# Editing a minibinder against Arabidopsis NAC domain containing protein 50

The target is the NAC domain of NAC domain containing protein 50 from Arabidopsis thaliana.

Target sequence: LAPGFRFHPTDEELVSYYLKRKVLGKPVRFDAIGEVDIYKHEPWDLAVFSKLKTRDQEWYFFSALDKKYGNGARMNRATNKGYWKATGKDREIRRDIQLLGMKKTLVFHSGRAPDGLRTNWVMHEYRLVEYETETNGSLLQDAYVLCRVFHK

Starting binder sequence: NELTPAERRRETTGDLKFLTYLYNKNLAELARIEAAGDRSLKMRQAKADTIHKIKEFKEDILDAIAELRQ

In silico complex, binder last:
């Protein structure tokens, strides 16, 4: 790695390169994205699963989706000690007019919904939409989300 | 799970299009960084990251081209 290198993918790169290659089972040469069931852990415990060995509290994970939720949406993103609550509308990730994926922003709340206390933990959840594997490949586009987790 | 040969070729063709776009976008970004001449730590990190992306996408483009040839 070049001196001073830091992993700083754009939203477009996260969706159209990293997440797409994971879904297609193709390798990525720089192994910066871990794999974990993101909702089975508290955000402050995720560091051990990260492939990035930095002092930044910013980590990237693939998380497999439970097919029982259809297109991969979870109605309640709860952990043992809290829950992730969506903030605002999903954002489109596009190349010109082509929709590549969606980005959801969530904030972790400590305690039980709906009365939890907002924390400084933020997640961007990325998912694929409309790609060439739409034959039986619709199952492939819903196999994983990519989660960027960080502490403000 | 496993794609048919025709599905795999369609996926590789689409992958090649996205890889080429990302490659060219990062070449332009590298040119912009070099033209700015800013030697700050932040810009040196951005340059290193951009160079890494260019190399990675180039290798993947070559792999995709090779796959489409056979």
């Amino acid at each position: 790695l070049a001196p001073g290198f830091r992993f700083h993918p754009t939203d477009e790169e996260l969706v159209s390169y990293y997440l797409k290659r994971k879904v297609l089972g193709k390798p990525v040469r720089f192994d910066a994205i871990g794999e974990v069931d993101i909702y089975k852990h508290e955000p402050w415990d995720l560091a051990v699963f990260s492939k990035l060995k930095t002092r930044d509290q910013e980590w990237y994970f693939f998380s497999a989706l439970d097919k029982k939720y259809g297109n991969g949406a979870r109605m309640n993103r709860a952990t043992n000690k809290g829950y992730w609550k969506a903030t605002g509308k999903d954002r489109e990730i596009r190349r010109d007019i082509q929709l590549l994926g969606m980005k959801k922003t969530l904030v972790f709340h400590s305690g039980r919904a709906p009365d939890g206390l907002r924390t400084n933990w933020v997640m961007h959840e990325y998912r694929l939409v409309e790609y060439e594997t739409e034959t039986n490949g619709s199952l492939l586009q819903d196999a994983y989300v990519l989660c960027r987790v960080f502490h403000k | 799970n496993e794609l048919t040969p025709a599905e795999r070729r369609r996926e590789t063709t689409g992958d090649l299009k996205f890889l080429t776009y990302l490659y060219n976008k990062n070449l332009a970004e590298l040119a912009r960084i070099e033209a700015a001449g800013d030697r700050s730590l932040k810009m040196r990190q951005a340059k290193a990251d951009t160079i890494h992306k260019i190399k990675e996408f180039k290798e993947d483009i070559l792999d995709a081209i090779a796959e489409l040839r056979q």

All the structures and binding effects described here come from a prediction model, and none has been measured in a lab.

1. Q: What does E59G do in the binder's second helix? A: The edit is predicted to be neutral. E59 rests against the target's R29, and glycine, with no side chain, hydrogen bonds to that arginine through its backbone instead. The glutamate side chain seems dispensable. The starting design remains the template, the best design so far and the one on which the next edit is made.

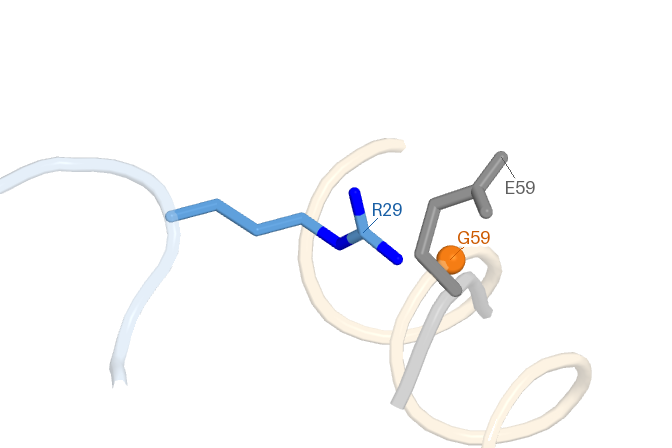
E59G beside the target's R29, with the old side chain in gray, the new residue in orange and the target in blue. Here and below, any dashes link polar atoms that lie close in one sampled model; a bond that most other predictions lack is treated as absent in the text.

2. Q: How do E56K and D60E fare together in the second helix? A: They are predicted to impair binding. In the template, E56 and D60 both hydrogen bond to the target's Y17. E56 also bonds to the target backbone at R29 and F30, while D60 forms a salt bridge with R29. The variant cannot be placed reliably, so its contacts are unknown. A lysine near that arginine may be repelled, but the two edits cannot be judged separately.

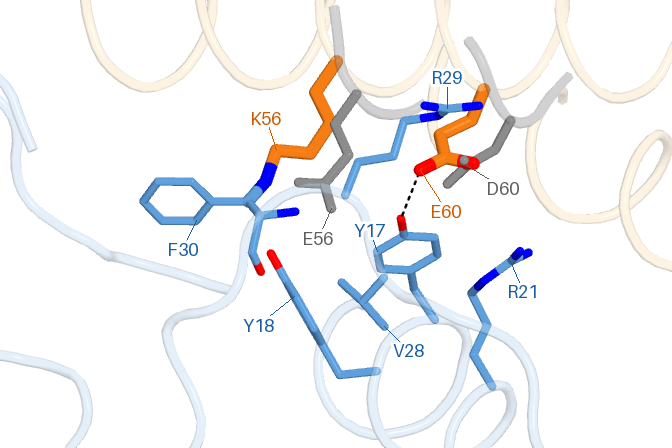
E56K and D60E with the target's Y17, R21, R29 and F30.

3. Q: What about reversing a charge with E59K? A: Predicted binding is about the same, so the template stays. Lysine lies against the target's R29 as glutamate did, although the binder's E56 loses its contacts with the target's Y17 and its bond to the R29 backbone. Position 59 appears to tolerate either charge.

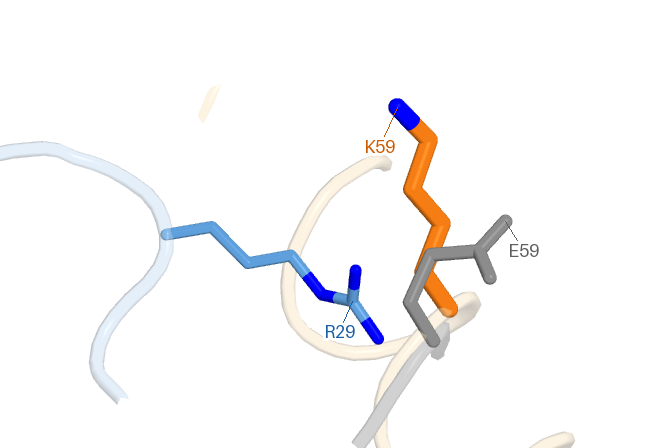
E59K next to the target's R29.

4. Q: What happens with E7K in the first helix and E56M in the second? A: The pair is predicted to boost binding greatly, and both edits enter the template. Position 7 has no lasting contact before or after. M56 gives up glutamate's hydrogen bonds but still lies against the target's Y17 and R29, and the binder's E59 gains a salt bridge to R29. Methionine may cover this surface without the cost of stripping water from a charge, though a contribution from E7K cannot be excluded.

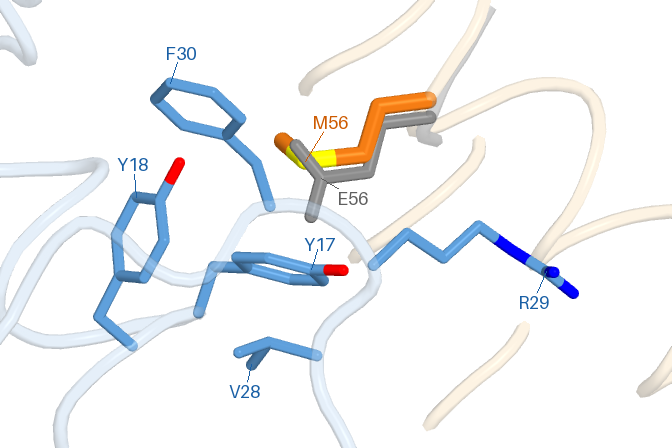
E56M among the target's Y17, Y18, V28, R29 and F30.

5. Q: How does the template respond to D15G in the first helix and K53R in the second? A: This variant is expected to be a much weaker binder and is dropped. Glycine removes D15's salt bridges to the target's R21 and K26. K53 pairs with the target's E13 and bonds to its H8 backbone, whereas R53 lies against the target's F30, and the binder shifts position. Two charged anchors go at once, and either loss could matter.

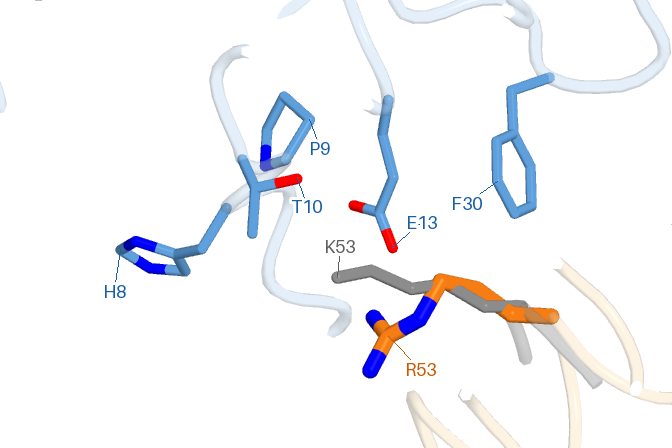
K53R with the target's H8, P9, T10, E13 and F30.

6. Q: What if L19F, in the first helix, is combined with E59G? A: The combination is predicted to improve binding and becomes the template. F19 meets the target's Y17 as leucine did, while G59 keeps only a backbone hydrogen bond to the target's R29. Nearby, the binder's E11 gains a salt bridge to the target's K26, and its F18 trades the target's L100 for S16 and Y17. E59G alone is neutral on the starting design, which hints that the gain comes from setting an aromatic ring against Y17.

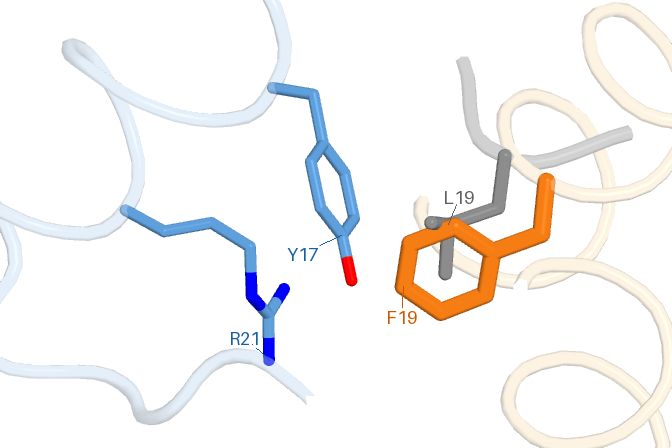
L19F beside the target's Y17 and R21.

7. Q: What do H52L and M56Y do in the second helix? A: They are predicted to be deleterious, and neither is kept. H52 touches both F5 and F30 of the target, but leucine reaches only F5. Y56 picks up F30 and keeps the target's R29, yet lacks methionine's contact with the target's Y17. A smaller residue at 52 and a rigid ring at 56 may fit this aromatic patch less well.

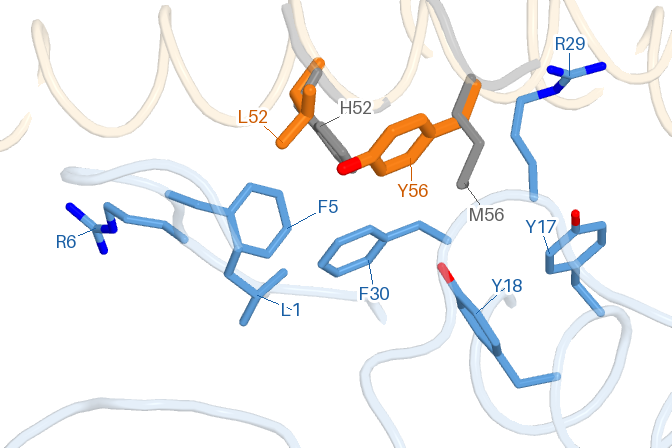
H52L and M56Y with the target's F5, Y17, R29 and F30.

8. Q: How do K7H and F19M fare in the first helix? A: By the model, this design is far less likely to bind. H7 makes new contacts with the target's E134, and M19 still touches the target's Y17. However, the binder's F18 and L22 both lose Y17, and its E11 loses the salt bridge to the target's K26. The ring at 19 may help seat this helix, although H7 could also be drawing it aside. The template is unchanged.

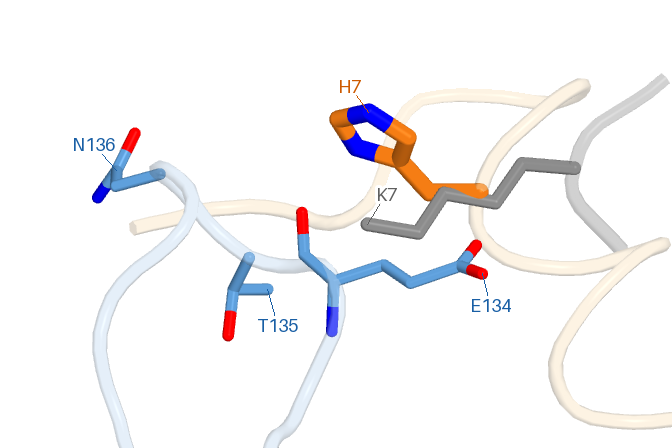
K7H near the target's E134, T135 and N136.

9. Q: What about two tyrosines in the first helix, D15Y and F18Y? A: They are predicted to diminish binding sharply and are set aside. Y15 only grazes the target's L24 and K26, where aspartate paired with R21 and K26. Y18 gains a hydrogen bond to the target's E12 but leaves Y17, while the binder's Y21 loses E12 and its E11 loses a salt bridge. As in step 5, removing D15 accompanies a large drop, suggesting that its charge matters.

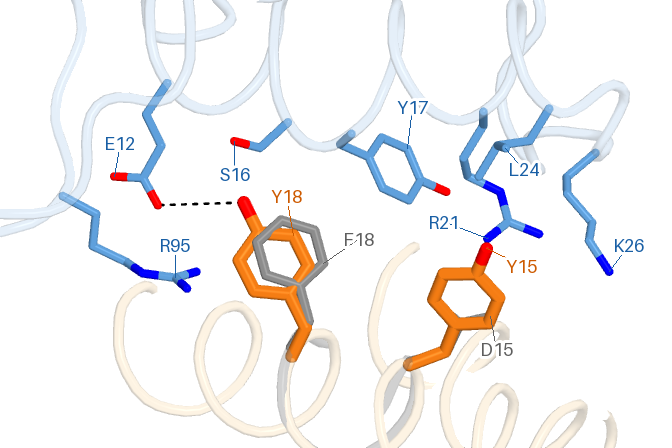
D15Y and F18Y with the target's E12, S16, Y17, R21, K26 and R95.

10. Q: What follows from K53R and G59E in the second helix? A: A much weaker binder is expected, so the template stands. There, K53 holds the target's E13 and H8 backbone, and G59 bonds to the target's R29; the variant yields no reliable arrangement to compare. Glutamate at 59 is tolerated in earlier designs, so suspicion falls on R53, whose broad tip may not fit where lysine does.

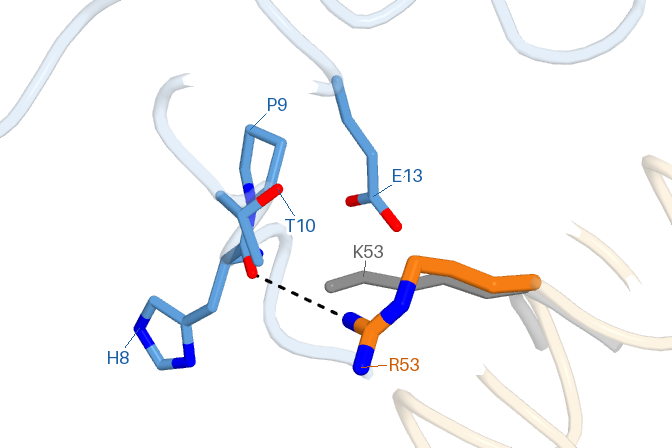
K53R with the target's H8, P9, T10 and E13.

11. Q: What does F18N do in the first helix? A: It is predicted to be beneficial and joins the template. Phenylalanine lies against the target's S16, Y17 and R95, whereas asparagine hydrogen bonds to the S16 backbone and to R95. The gain comes even though the binder's Y21 loses its hydrogen bond to the target's E12 and the binder's L22 leaves Y17. This site seems to prefer a compact polar group that can both donate and accept hydrogen bonds.

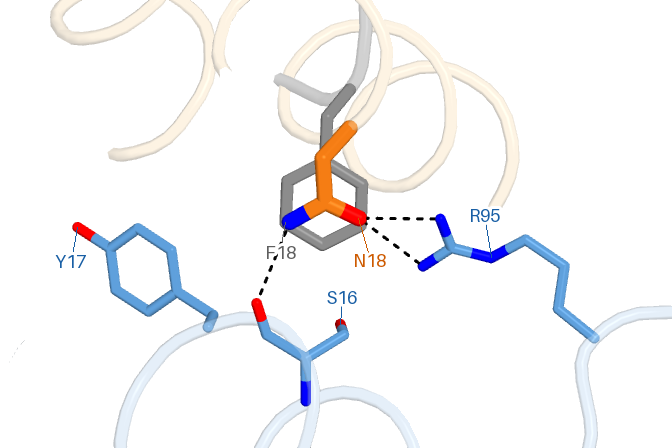
F18N among the target's S16, Y17 and R95.

12. Q: How does D49T fare in the second helix? A: The model predicts little change, and D49 stays. Threonine keeps the contact with the target's F5 and the hydrogen bond to its R6 backbone. It loses aspartate's packing against R6 and the bond to the target's H8, which apparently add little.

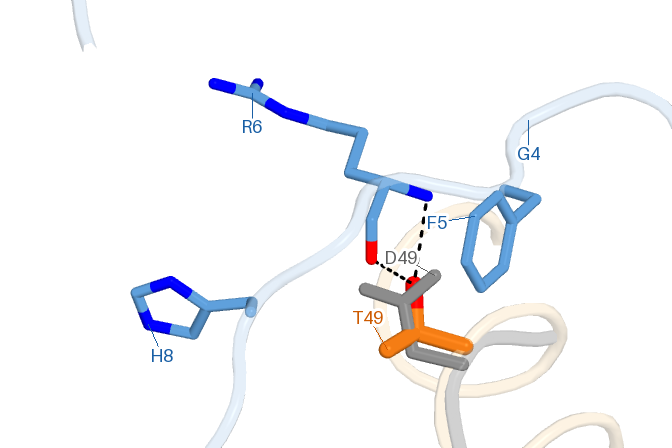
D49T with the target's G4, F5, R6 and H8.

13. Q: What happens with N18L and N26F in the first helix? A: Together they are predicted to impair binding, and both are discarded. Leucine touches the target's S16 but cannot make asparagine's bonds to S16 and R95. F26 likewise leans on the target's E13, where N26 made a hydrogen bond. The binder's Y21 regains its bond to the target's E12, but covering polar groups with nonpolar ones probably costs more, at one site or both.

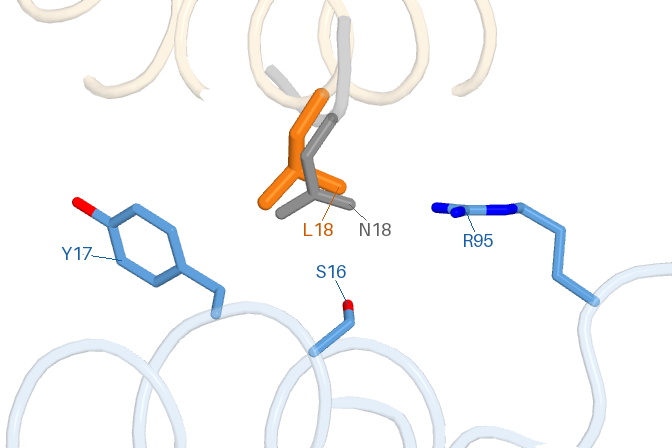
N18L beside the target's S16, Y17 and R95.

14. Q: What is the effect of E11M in the first helix? A: It is predicted to be neutral and is not carried forward. Methionine exchanges a salt bridge with the target's K26 for a nonpolar contact with the target's L24, and the binder's D49 loses its bond to the target's H8. The changes may offset one another, or each may count for little.

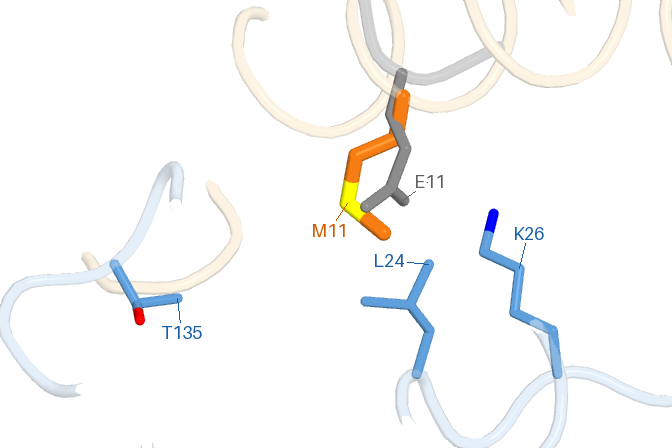
E11M near the target's L24, K26 and T135.

15. Q: And Y21Q, farther along the same helix? A: By the model, the variant is about as likely to bind as the template, which is retained. Tyrosine rests on the target's E12 and R95. Glutamine leaves E12 but adds a hydrogen bond to R95, while the binder's K25 settles against E12, close to the like charge of R95. The ring does not seem essential.

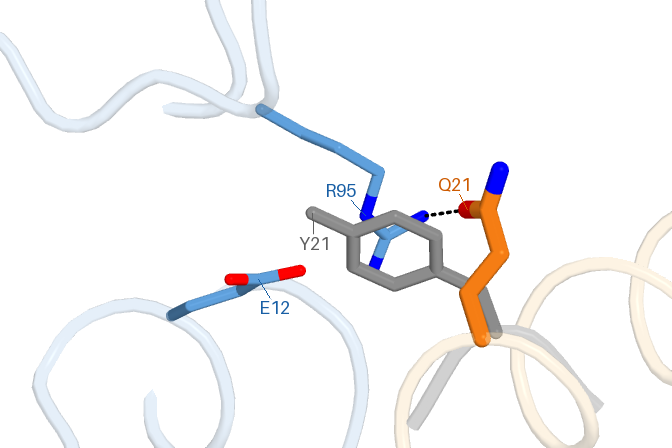
Y21Q with the target's E12 and R95.

16. Q: What does D49S do in the second helix? A: Predicted binding holds level, and the template keeps D49. Of aspartate's contacts with the target's F5, R6 and H8, serine retains only the hydrogen bond to the R6 backbone. Aspartate, threonine and serine all make that bond, so it may be this position's main job.

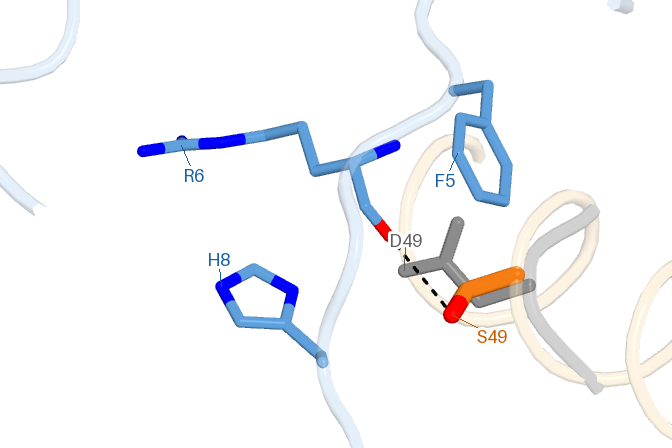
D49S beside the target's F5, R6 and H8.

17. Q: How does the charge reversal R10E fare in the first helix? A: The edit is predicted to be neutral and is not adopted. Neither arginine nor glutamate makes a persistent contact with the target, which probably explains why the sign of the charge matters so little.

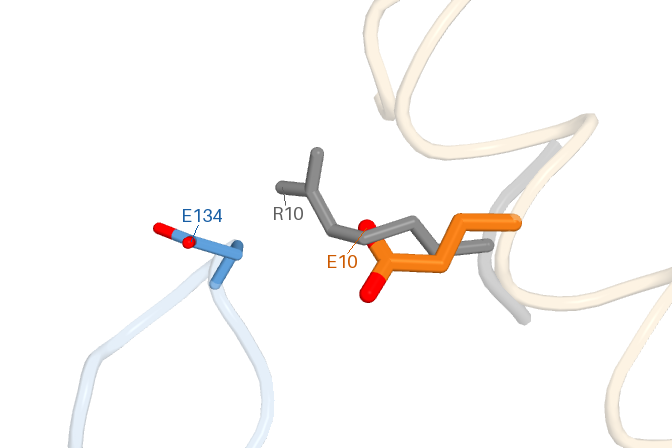
R10E with the target's E134.

18. Q: What about G59D in the second helix? A: No real change in binding is expected, so glycine stays. Aspartate keeps the backbone hydrogen bond to the target's R29 and also rests against it, while the binder's D60 stops packing against the target's Y17. Again, the side chain at 59 seems to make little difference.

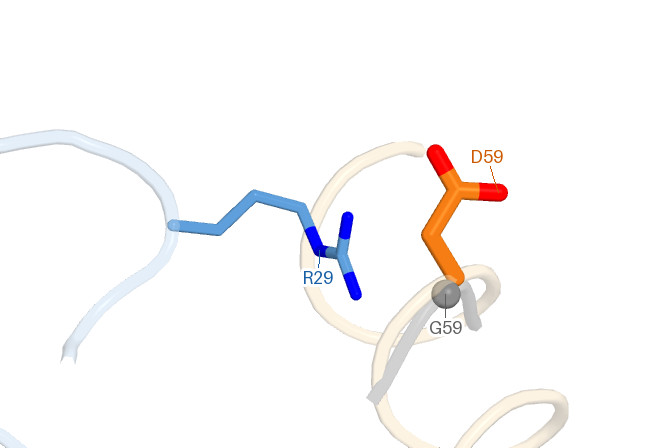
G59D next to the target's R29.

The best design overall is the template from step 11, carrying E7K, F18N, L19F, E56M and E59G. Its interface is modelled with confidence, and it is expected to be a much stronger binder than the starting design.

Final binder sequence: NELTPAKRRRETTGDLKNFTYLYNKNLAELARIEAAGDRSLKMRQAKADTIHKIKMFKGDILDAIAELRQ

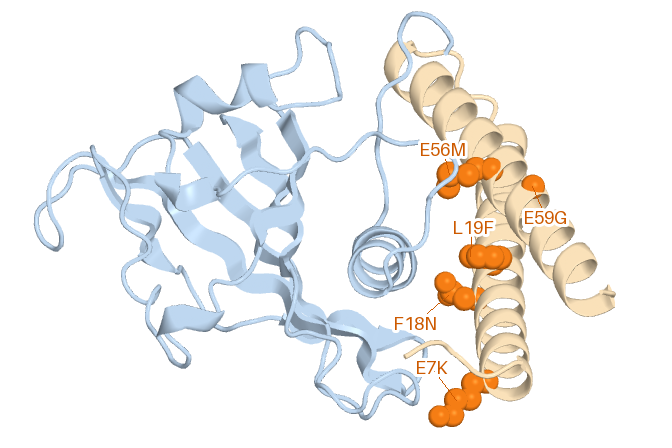
The whole final complex, with the target in pale blue, the binder in pale orange and the side chains that differ from the start as orange spheres.

So what does this target want from a binder? The predictions favor a nonpolar center ringed by well-matched polar groups. At the center, the binder's F19, M56 and F57 gather around the target's Y17, and its H52 spans the target's F5 and F30. Phenylalanine at 19 and methionine at 56 are the favored choices, although each arrives alongside another edit.

Around that center, the modelled interface answers charge with charge. The binder's D15 meets the target's R21 and K26, and its D60 and D63 meet the target's R29. The target's acidic E12 and E13 take the binder's K25 and K53. Compact hydrogen bonding residues complete the rim: asparagine at binder positions 18 and 26, and aspartate, threonine or serine at 49. N18 has the clearest support, because its predicted gain comes from a single edit. Binder positions 10, 11, 21 and 59 tolerate the replacements tried singly.

The predictions argue against removing the acid at 15, putting arginine at 53, placing lysine or tyrosine at 56, or making 18 and 26 nonpolar. Most of those warnings rest on paired edits, so they are firmer for the combinations than for any one residue.